Fitting a small helical binder to the anaerobic ribonucleoside-triphosphate reductase-activating protein

A site that mixes hydrophobic side chains with charged loops poses a chemical problem: a binder has to cover the greasy parts without leaving a buried charge unpaired. The anaerobic ribonucleoside-triphosphate reductase-activating protein presented such a surface to an 83-residue minibinder. All structures and outcomes described here were computed predictions, untested by experiment.

Target sequence: MKIKLAGLVADSIVDGPGFRFTVFTQGCPHHCEGCHNPDTHDFNGGRYADCDRIIEKIKENKLTAGVTFSGGEPFCQPEPCAYMAKKLKDLGYHLMAFTGYTFEQLLDMSEKDKNVNNFLNLLDVIIDGKFILAQRSLELRYKGSKNQRTIDVKESIKQGRAVEIEI

Starting binder: SSPRERLFLRFVLKHGTDLSDEEIDEFLEYVMNIFRMRGEKGADKDPEFMFKKFLNTISDEELEAWVQVQLKKFRKKLEEERQ

Predicted starting complex, target first:
């Protein structure tokens, strides 16, 4: 199984609680004004990598408490992301994703795409919503902008609505 | 410099006593490159803002632990460069 990457970052403490291994996916349809990462917008950019090799790199890092999917838009590669998420969850990792979609949009997408459904259901937390430059703040620990939400995915699916948490 | 930047530097000096002044400057550039490289890999491309936000939102204990991890990686990088 291959995934198109923009990059990998080990030992991140800005992409979720603890030390995170962050997977930056390539390709993003959101076109956010002031997006700090125009190089990830091109769906023809990036490099293909073997998901199992990425998982082995994650396992070798003893500091890793969890894995964060970020980059461009992880839900634009739902099949390889779901594949990785399943294996990582079985290994006991906490899983997060940053997404420009809202939780409500992801629920709608999951009804039409089994891979979106599988990926979403494996995540513990998402930070949802598009980055909005005017709402950028030094006070936001993980969020890029104030409009974004930190969503408990499992509880939100259980209740059928977005459940916000603080992490 | 802000109080959070001074605290960061205090932890760097506390845990980097084996480093020369030049190596401390190199370490500070290494830290800024973490935020620059994240921009190249799909994160926010304003590394100064991202570093300030990081310092402003992280706890003292987490910052000290993070500094120690980065110093360990930096020392390994220096050893590899010296062959």
């Amino acid at each position: 199984m291959k995934i198109k990457l923009a990059g990998l970052v080990a030992d991140s403490i800005v992409d979720g609680p603890g030390f995170r291994f962050t997977v930056f996916t390539q390709g993003c349809p959101h076109h956010c004004e002031g997006c700090h990462n125009p190089d990830t917008h091109d769906f023809n950019g990036g490099r293909y990598a073997d998901c199992d090799r990425i998982i082995e790199k994650i396992k070798e890092n003893k500091l890793t408490a969890g894995v964060t999917f970020s980059g461009g838009e992880p839900f634009c590669q739902p099949e390889p992301c779901a594949y990785m998420a399943k294996k990582l969850k079985d290994l006991g990792y906490h899983l997060m994703a940053f997404t420009g979609y809202t939780f409500e949009q992801l629920l709608d997408m999951s009804e039409k795409d089994k891979n979106v459904n599988n990926f979403l259901n494996l995540l513990d937390v998402i930070i949802d919503g598009k980055f909005i430059l005017a709402q950028r703040s030094l006070e936001l620990r993980y969020k890029g902008s104030k409009n974004q939400r930190t969503i408990d995915v499992k509880e939100s699916i259980k209740q059928g609505r977005a459940v916000e948490i603080e992490i | 410099s802000s109080p959070r930047e001074r605290l960061f530097l205090r932890f760097v000096l506390k845990h980097g006593t084996d480093l020369s002044d030049e190596e401390i400057d190199e370490f500070l550039e290494y830290v800024m490159n973490i935020f620059r490289m994240r921009g190249e890999k799909g994160a926010d491309k304003d590394p100064e803002f991202m570093f300030k936000k990081f310092l402003n939102t992280i706890s003292d204990e987490e910052l000290e632990a993070w500094v120690q991890v980065q110093l360990k990686k930096f020392r390994k990088k220096l050893e590899e460069e010296r062959q």

The starting design had no reliable modelled pose, so its contacts were unknown. The first variant changed binder lysine 41 to isoleucine in helix 2 and threonine 57 to lysine in helix 3. If these swaps went ahead, the start was predicted to remain the better binder. No dependable pose emerged to explain why.

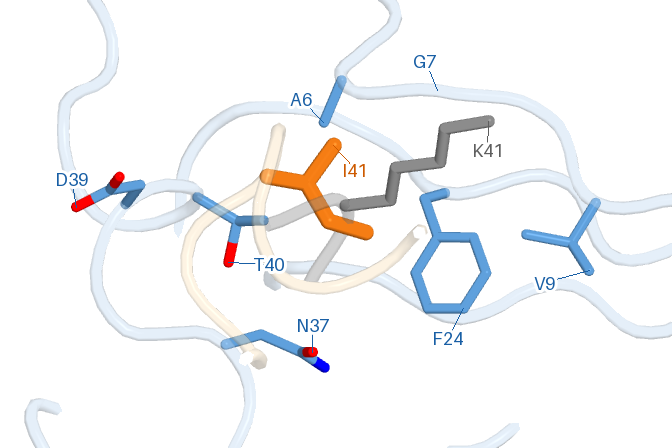
Lysine 41 to isoleucine is shown near target Val9 and Phe24, with the old side chain gray, the new one orange and target residues blue. Throughout, dashed lines are the polar contacts of just the one model drawn; the text goes by what most predictions agree on, which may be fewer bonds.

Another variant changed phenylalanine 49 to serine and lysine 53 to arginine, both in helix 3. Carrying them, the binder was expected to bind worse than the start. Its placement stayed uncertain, as did the cause.

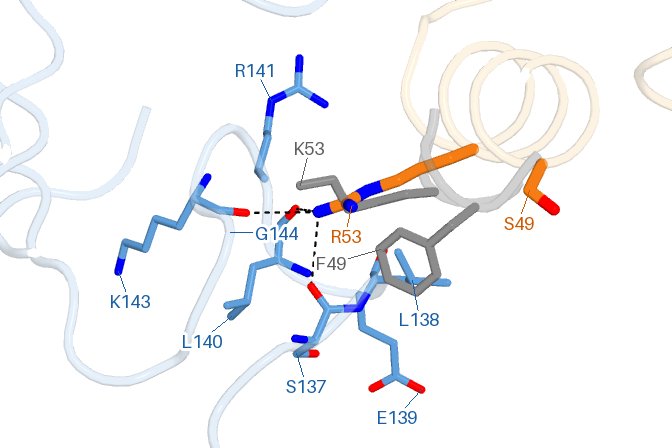
Phenylalanine 49 to serine and lysine 53 to arginine appear beside target Ser137 through Gly144.

Next came arginine 38 to tyrosine in helix 2 and isoleucine 58 to glutamine in a loop. Predicted affinity held about steady, and the start was retained. Tyr38 lay against target Val9, Ser12, Val14 and Phe24 and hydrogen-bonded to Ser12, while Gln58 touched target Ile13 and hydrogen-bonded to Arg141. Plausible contacts thus did not guarantee a predicted gain.

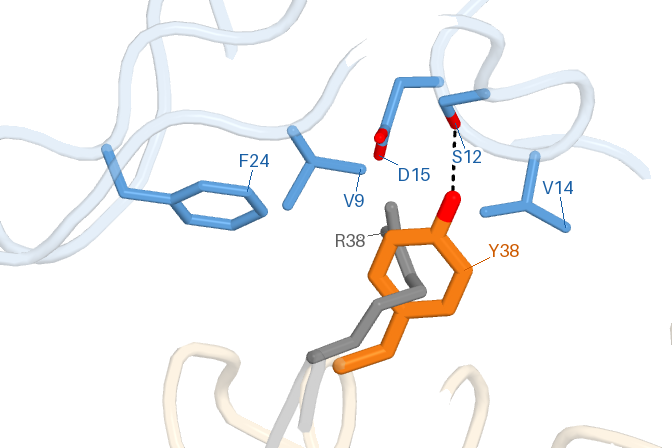
Arginine 38 to tyrosine is shown with target Val9, Ser12, Val14, Asp15 and Phe24.

Alanine 43 to leucine, in the loop after helix 2, was paired with threonine 57 to glutamate. With these swaps made, the start was still the better binder in the prediction. No trustworthy contacts were available to interpret.

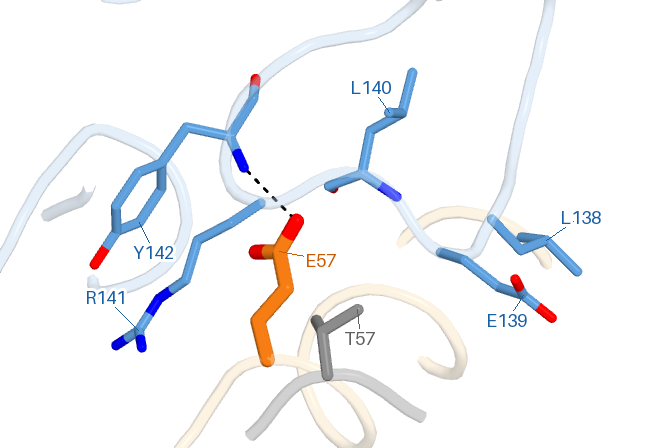
Threonine 57 to glutamate appears beside target Leu138 through Tyr142.

Alanine 43 to lysine was then combined with phenylalanine 54 to serine in helix 3. With this pair, the binder was predicted to bind worse than the start. Losing a hydrophobic side chain may have mattered, but the pose was unresolved.

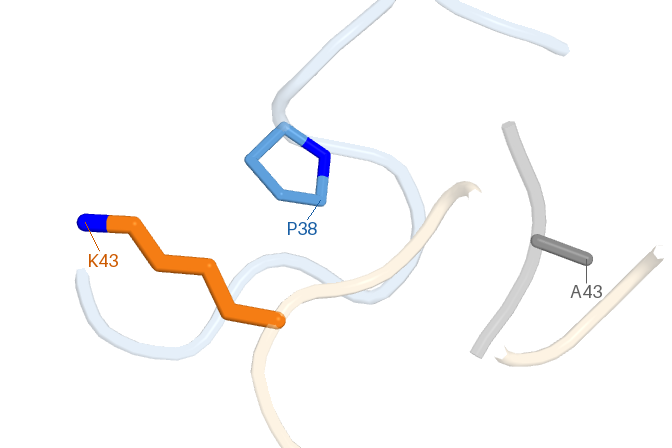
Alanine 43 to lysine is shown near target Pro38, with the designs superposed.

The next variant changed lysine 41 to phenylalanine and, in helix 3, methionine 50 to leucine. Predicted affinity improved greatly, making this the best design so far. Phe41 rested on target strand residues Ala6, Gly7, Val9 and Phe24, while Leu50 made no persistent target contact. An aromatic ring probably suited this nonpolar patch better than a charged amine, although Leu50 could have helped through the binder's fold.

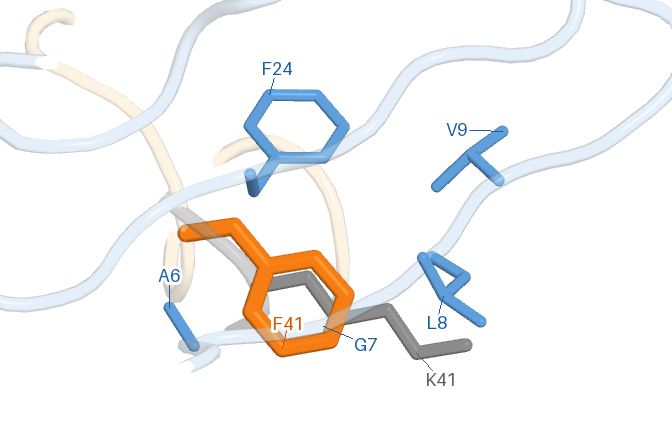
Lysine 41 to phenylalanine appears with target Ala6 through Val9 and Phe24.

On this background came arginine 38 to lysine and phenylalanine 41 to methionine. Arg38 had formed a salt bridge with target Asp15, and Phe41 had covered the strand patch. If both were adopted, the best design so far was expected to stay ahead. Lys38 kept the bridge and hydrogen-bonded to target Ser12, but Met41 lacked the contact with target Val9, suggesting that a flexible chain covered the patch less fully.

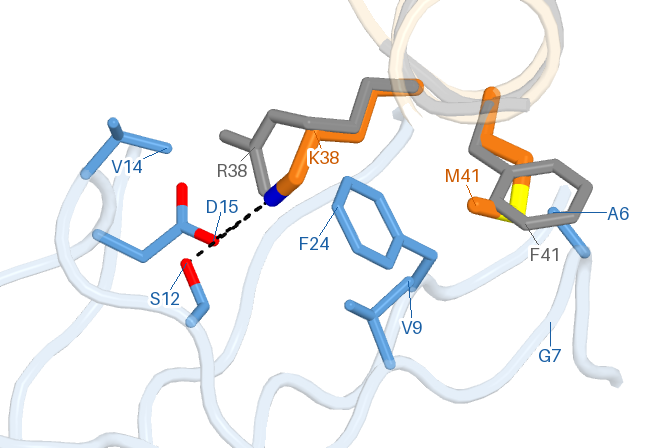
Arginine 38 to lysine and phenylalanine 41 to methionine are shown with target Val9, Ser12, Asp15 and Phe24.

Aspartate 44 to tyrosine accompanied threonine 57 to tryptophan. Loop residue Asp44 had touched target Phe131 and formed a salt bridge with Arg136, while Thr57 had leaned on target Glu139 and Arg141. Carrying both swaps, the binder was predicted to bind far worse. It could no longer be placed reliably, perhaps because of the added bulk or the lost charge pair.

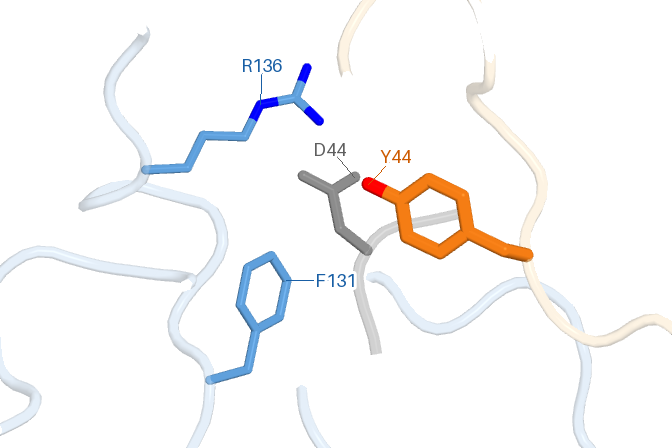
Aspartate 44 to tyrosine appears near target Phe131 and Arg136, with the designs superposed.

Phenylalanine 41 to lysine came with glycine 42 to serine. Phe41 had sat on the strand patch, and Gly42, in the adjoining loop, had grazed target Phe24 and Gly71. Computed affinity declined sharply, and the pose became uncertain. Leu50 was still present, which supported a role for the ring, though the serine clouded the comparison.

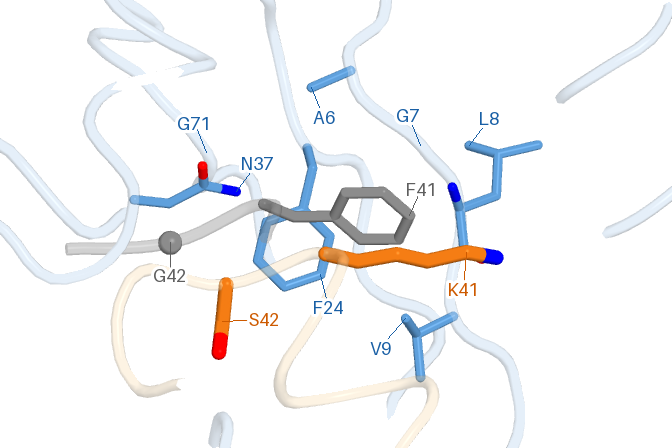
Phenylalanine 41 to lysine and glycine 42 to serine are shown with target Val9, Phe24, Asn37 and Gly71.

Arginine 38 to lysine returned alongside glycine 42 to isoleucine, replacing the partner of target Asp15 and a light contact with target Phe24 and Gly71. Were these accepted, the best design so far would remain the better predicted binder. Lys38 kept the salt bridge and touched target Val14 and Phe24. Ile42 also met Phe24, and the backbones of binder residues 39 and 42 hydrogen-bonded to target Asn37. These added contacts did not explain the decline.

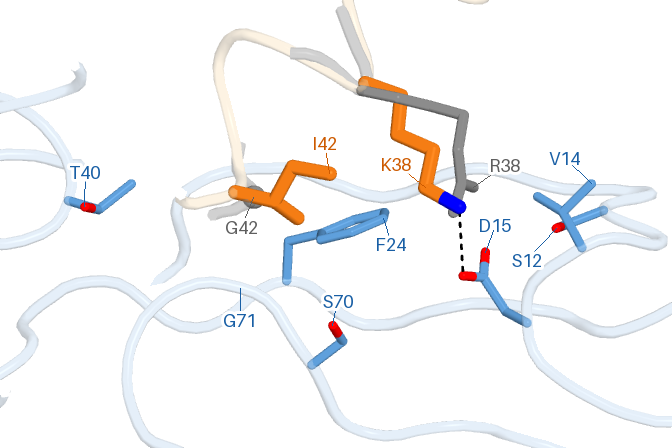
Arginine 38 to lysine and glycine 42 to isoleucine appear with target Val14, Asp15, Phe24 and Gly71.

Phenylalanine 54 to methionine was paired with leucine 78 to lysine in helix 4. Phe54 had contacted target Ile13 and Val14, whereas Leu78 had no lasting target contact. With these swaps, the binder was predicted to bind better and became the best design so far. Met54 kept the same partners, and Lys78 stayed off the interface. Binder Glu62 reached target Ile13, and binder Ile58 left target Arg141. A more adaptable hydrophobic chain at 54 or a more polar one at 78 may have helped.

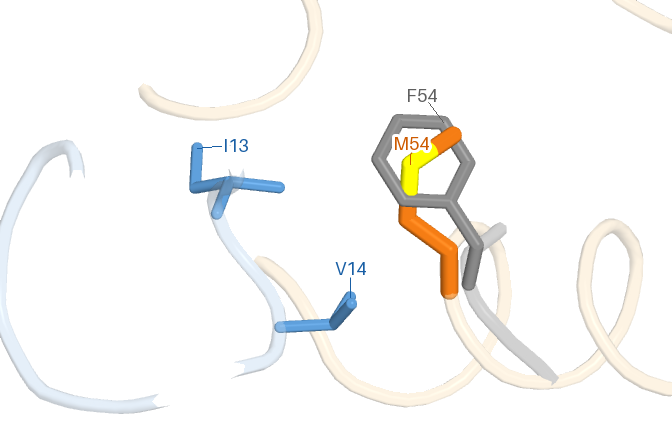
Phenylalanine 54 to methionine is shown with target Ile13 and Val14.

That design received threonine 57 to glutamate and, in helix 4, alanine 65 to phenylalanine. Thr57 had touched target Glu139 and Arg141, and Ala65 had brushed target Phe19. Modelled affinity fell steeply. Yet Glu57 formed a salt bridge with target Arg141 and hydrogen-bonded to the Tyr142 backbone, while Phe65 met target Phe19 and Leu63. Binder Asn56 lost its hydrogen bond to the target Leu138 backbone, hinting that the larger residues shifted the fit.

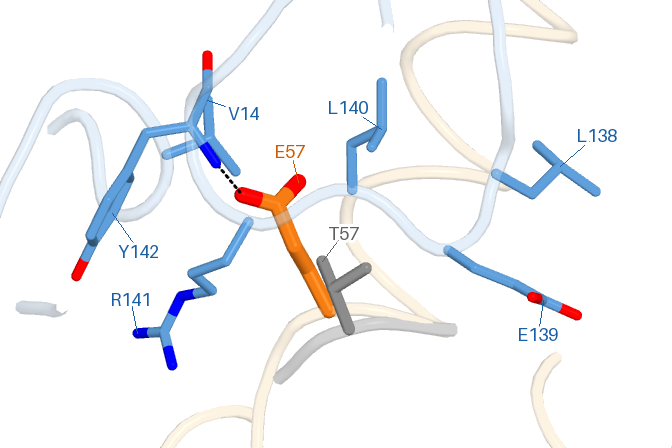
Threonine 57 to glutamate appears with target Val14, Glu139, Arg141 and Tyr142.

Threonine 57 to aspartate, facing the same target loop, came with lysine 73 to phenylalanine in helix 4. Lys73 had formed a salt bridge with target Asp11. If this pair went ahead, the best design so far was predicted to be much the better binder. No reliable pose remained, and removing that bridge or placing an acid near target Glu139 could have been responsible.

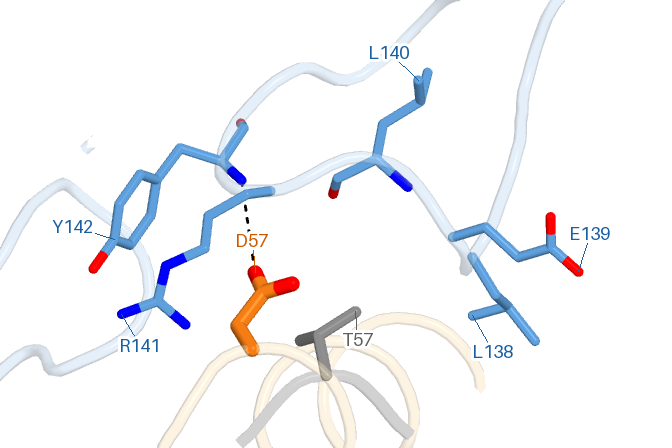
Threonine 57 to aspartate is shown beside target Leu138 through Tyr142.

Glycine 39 to alanine in helix 2 accompanied isoleucine 58 to serine. Gly39 had no stable target contact, and Ile58 had rested on target Ile13. Carrying both, the binder was expected to bind better, and they were kept. Ala39 remained off the interface, Ser58 only skimmed Ile13, and binder Glu62 lost its contact with it. The contacts did not explain the gain, though alanine may have steadied its helix or serine suited the loop.

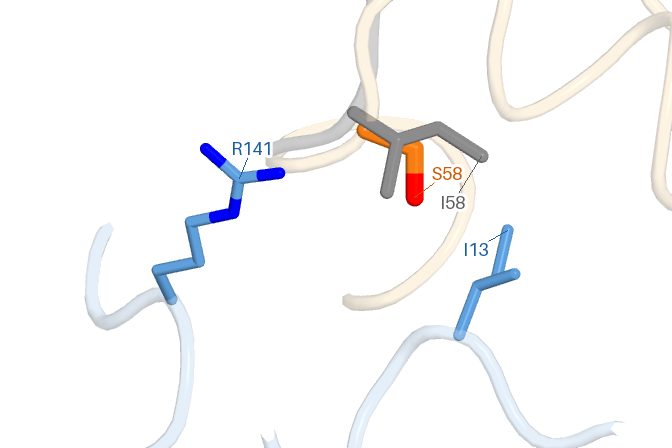
Isoleucine 58 to serine appears with target Ile13 and Arg141.

Next were phenylalanine 49 to glutamate and, in binder helix 4, leucine 63 to valine. Phe49 had lain along target Arg136, Ser137 and Leu138, and the leucine had grazed target Ile13. Predicted affinity dropped greatly. Val63 still grazed Ile13, while Glu49 touched Leu138 and formed a salt bridge with Arg136. However, binder Ala43 and Asp44 lost contact with target Phe131, so the new charge pair apparently came at the cost of nearby packing.

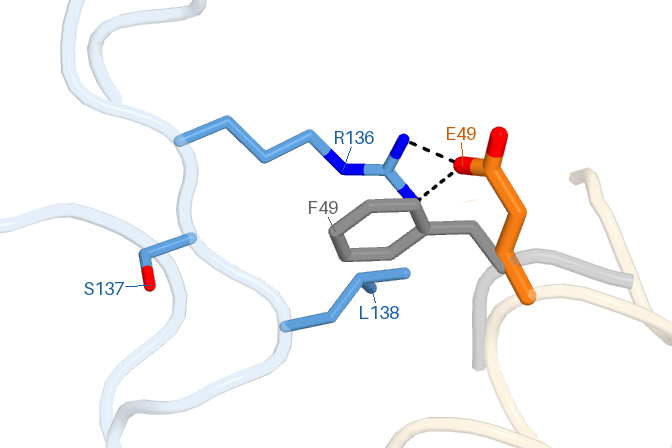
Phenylalanine 49 to glutamate is shown with target Arg136, Ser137 and Leu138.

Phenylalanine 41 to tyrosine and phenylalanine 49 to glutamine altered the rings on the target's strand patch and Arg136 loop. With both in place, the best design so far was expected to remain the stronger binder. Tyr41 kept its predecessor's partners, but Gln49 missed target Ser137. Binder Asp46 lost its salt bridge to target Arg136, and binder Asn56 its hydrogen bond to target Leu138. A looser hold on that loop seemed likely, although the tyrosine hydroxyl might also have contributed.

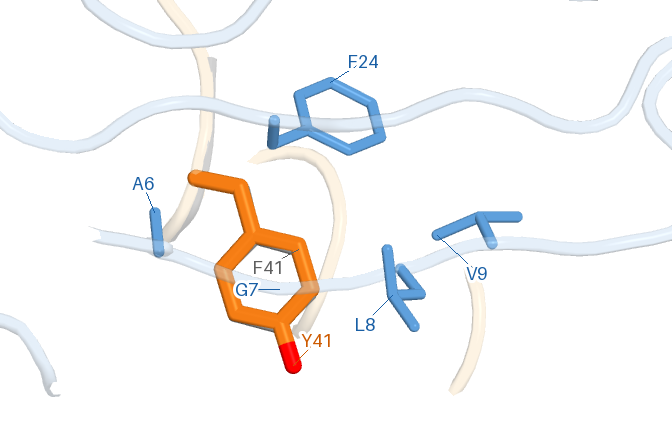
Phenylalanine 41 to tyrosine appears with target Ala6 through Val9 and Phe24.

Phenylalanine 49 to methionine and threonine 57 to aspartate both replaced residues touching the target loop from Arg136 to Arg141. So altered, the binder was predicted to bind far worse. Asp57 hydrogen-bonded to target Arg141 and Tyr142, but Met49 missed target Ser137, and binder Ala43 and Asp44 again left target Phe131. The new polar contacts probably could not repay the lost packing.

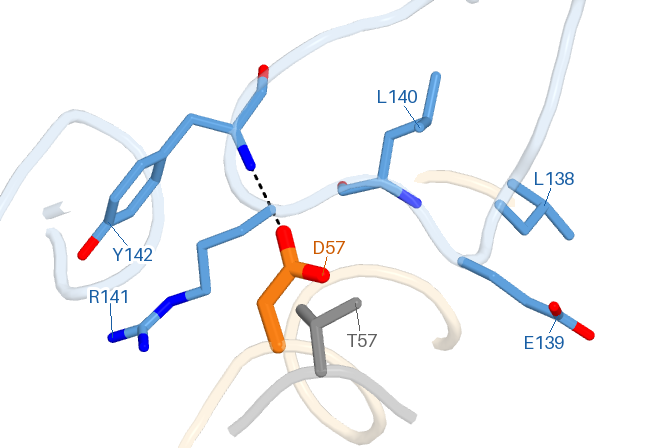
Threonine 57 to aspartate is shown with target Glu139, Arg141 and Tyr142.

The best design overall carried Ala39, Phe41, Leu50, Met54, Ser58 and Lys78. It had a well-defined modelled interface and was predicted to bind far better than the start.

Final binder: SSPRERLFLRFVLKHGTDLSDEEIDEFLEYVMNIFRMRAEFGADKDPEFLFKKMLNTSSDEELEAWVQVQLKKFRKKKEEERQ

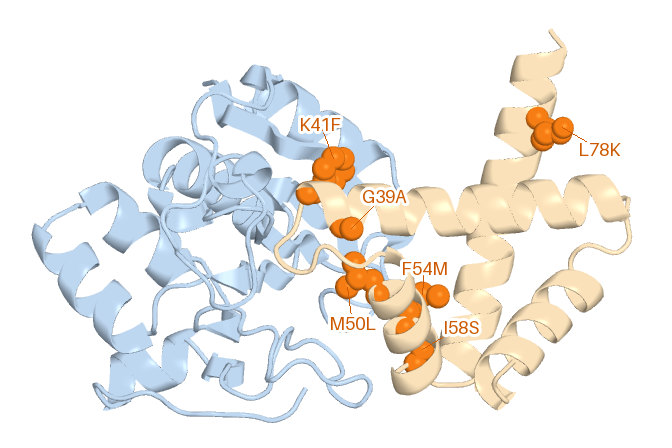
The final complex is shown with the target pale blue, the binder pale orange and side chains that differ from the start as orange spheres.

The predictions favored phenylalanine at binder position 41 on the target's nonpolar strands, phenylalanine at 49 along target Arg136 to Leu138, a hydrophobic chain such as methionine at 54 against target Ile13 and Val14, and small, neutral threonine at 57. Around these, the favored design matched charges: binder Arg38 with target Asp15, binder Asp44 and Asp46 with target Arg136, binder Glu62 with target Arg141, and binder Lys73 with target Asp11. Binder Lys53, Asn56 and Trp66 hydrogen-bonded to the target backbone. Because swaps came in pairs, individual preferences remained inferences. The predictions nevertheless argued against losing either phenylalanine, putting charge or bulk at 57, enlarging Gly42, or trading the charged residues at 44 and 73 for aromatic ones.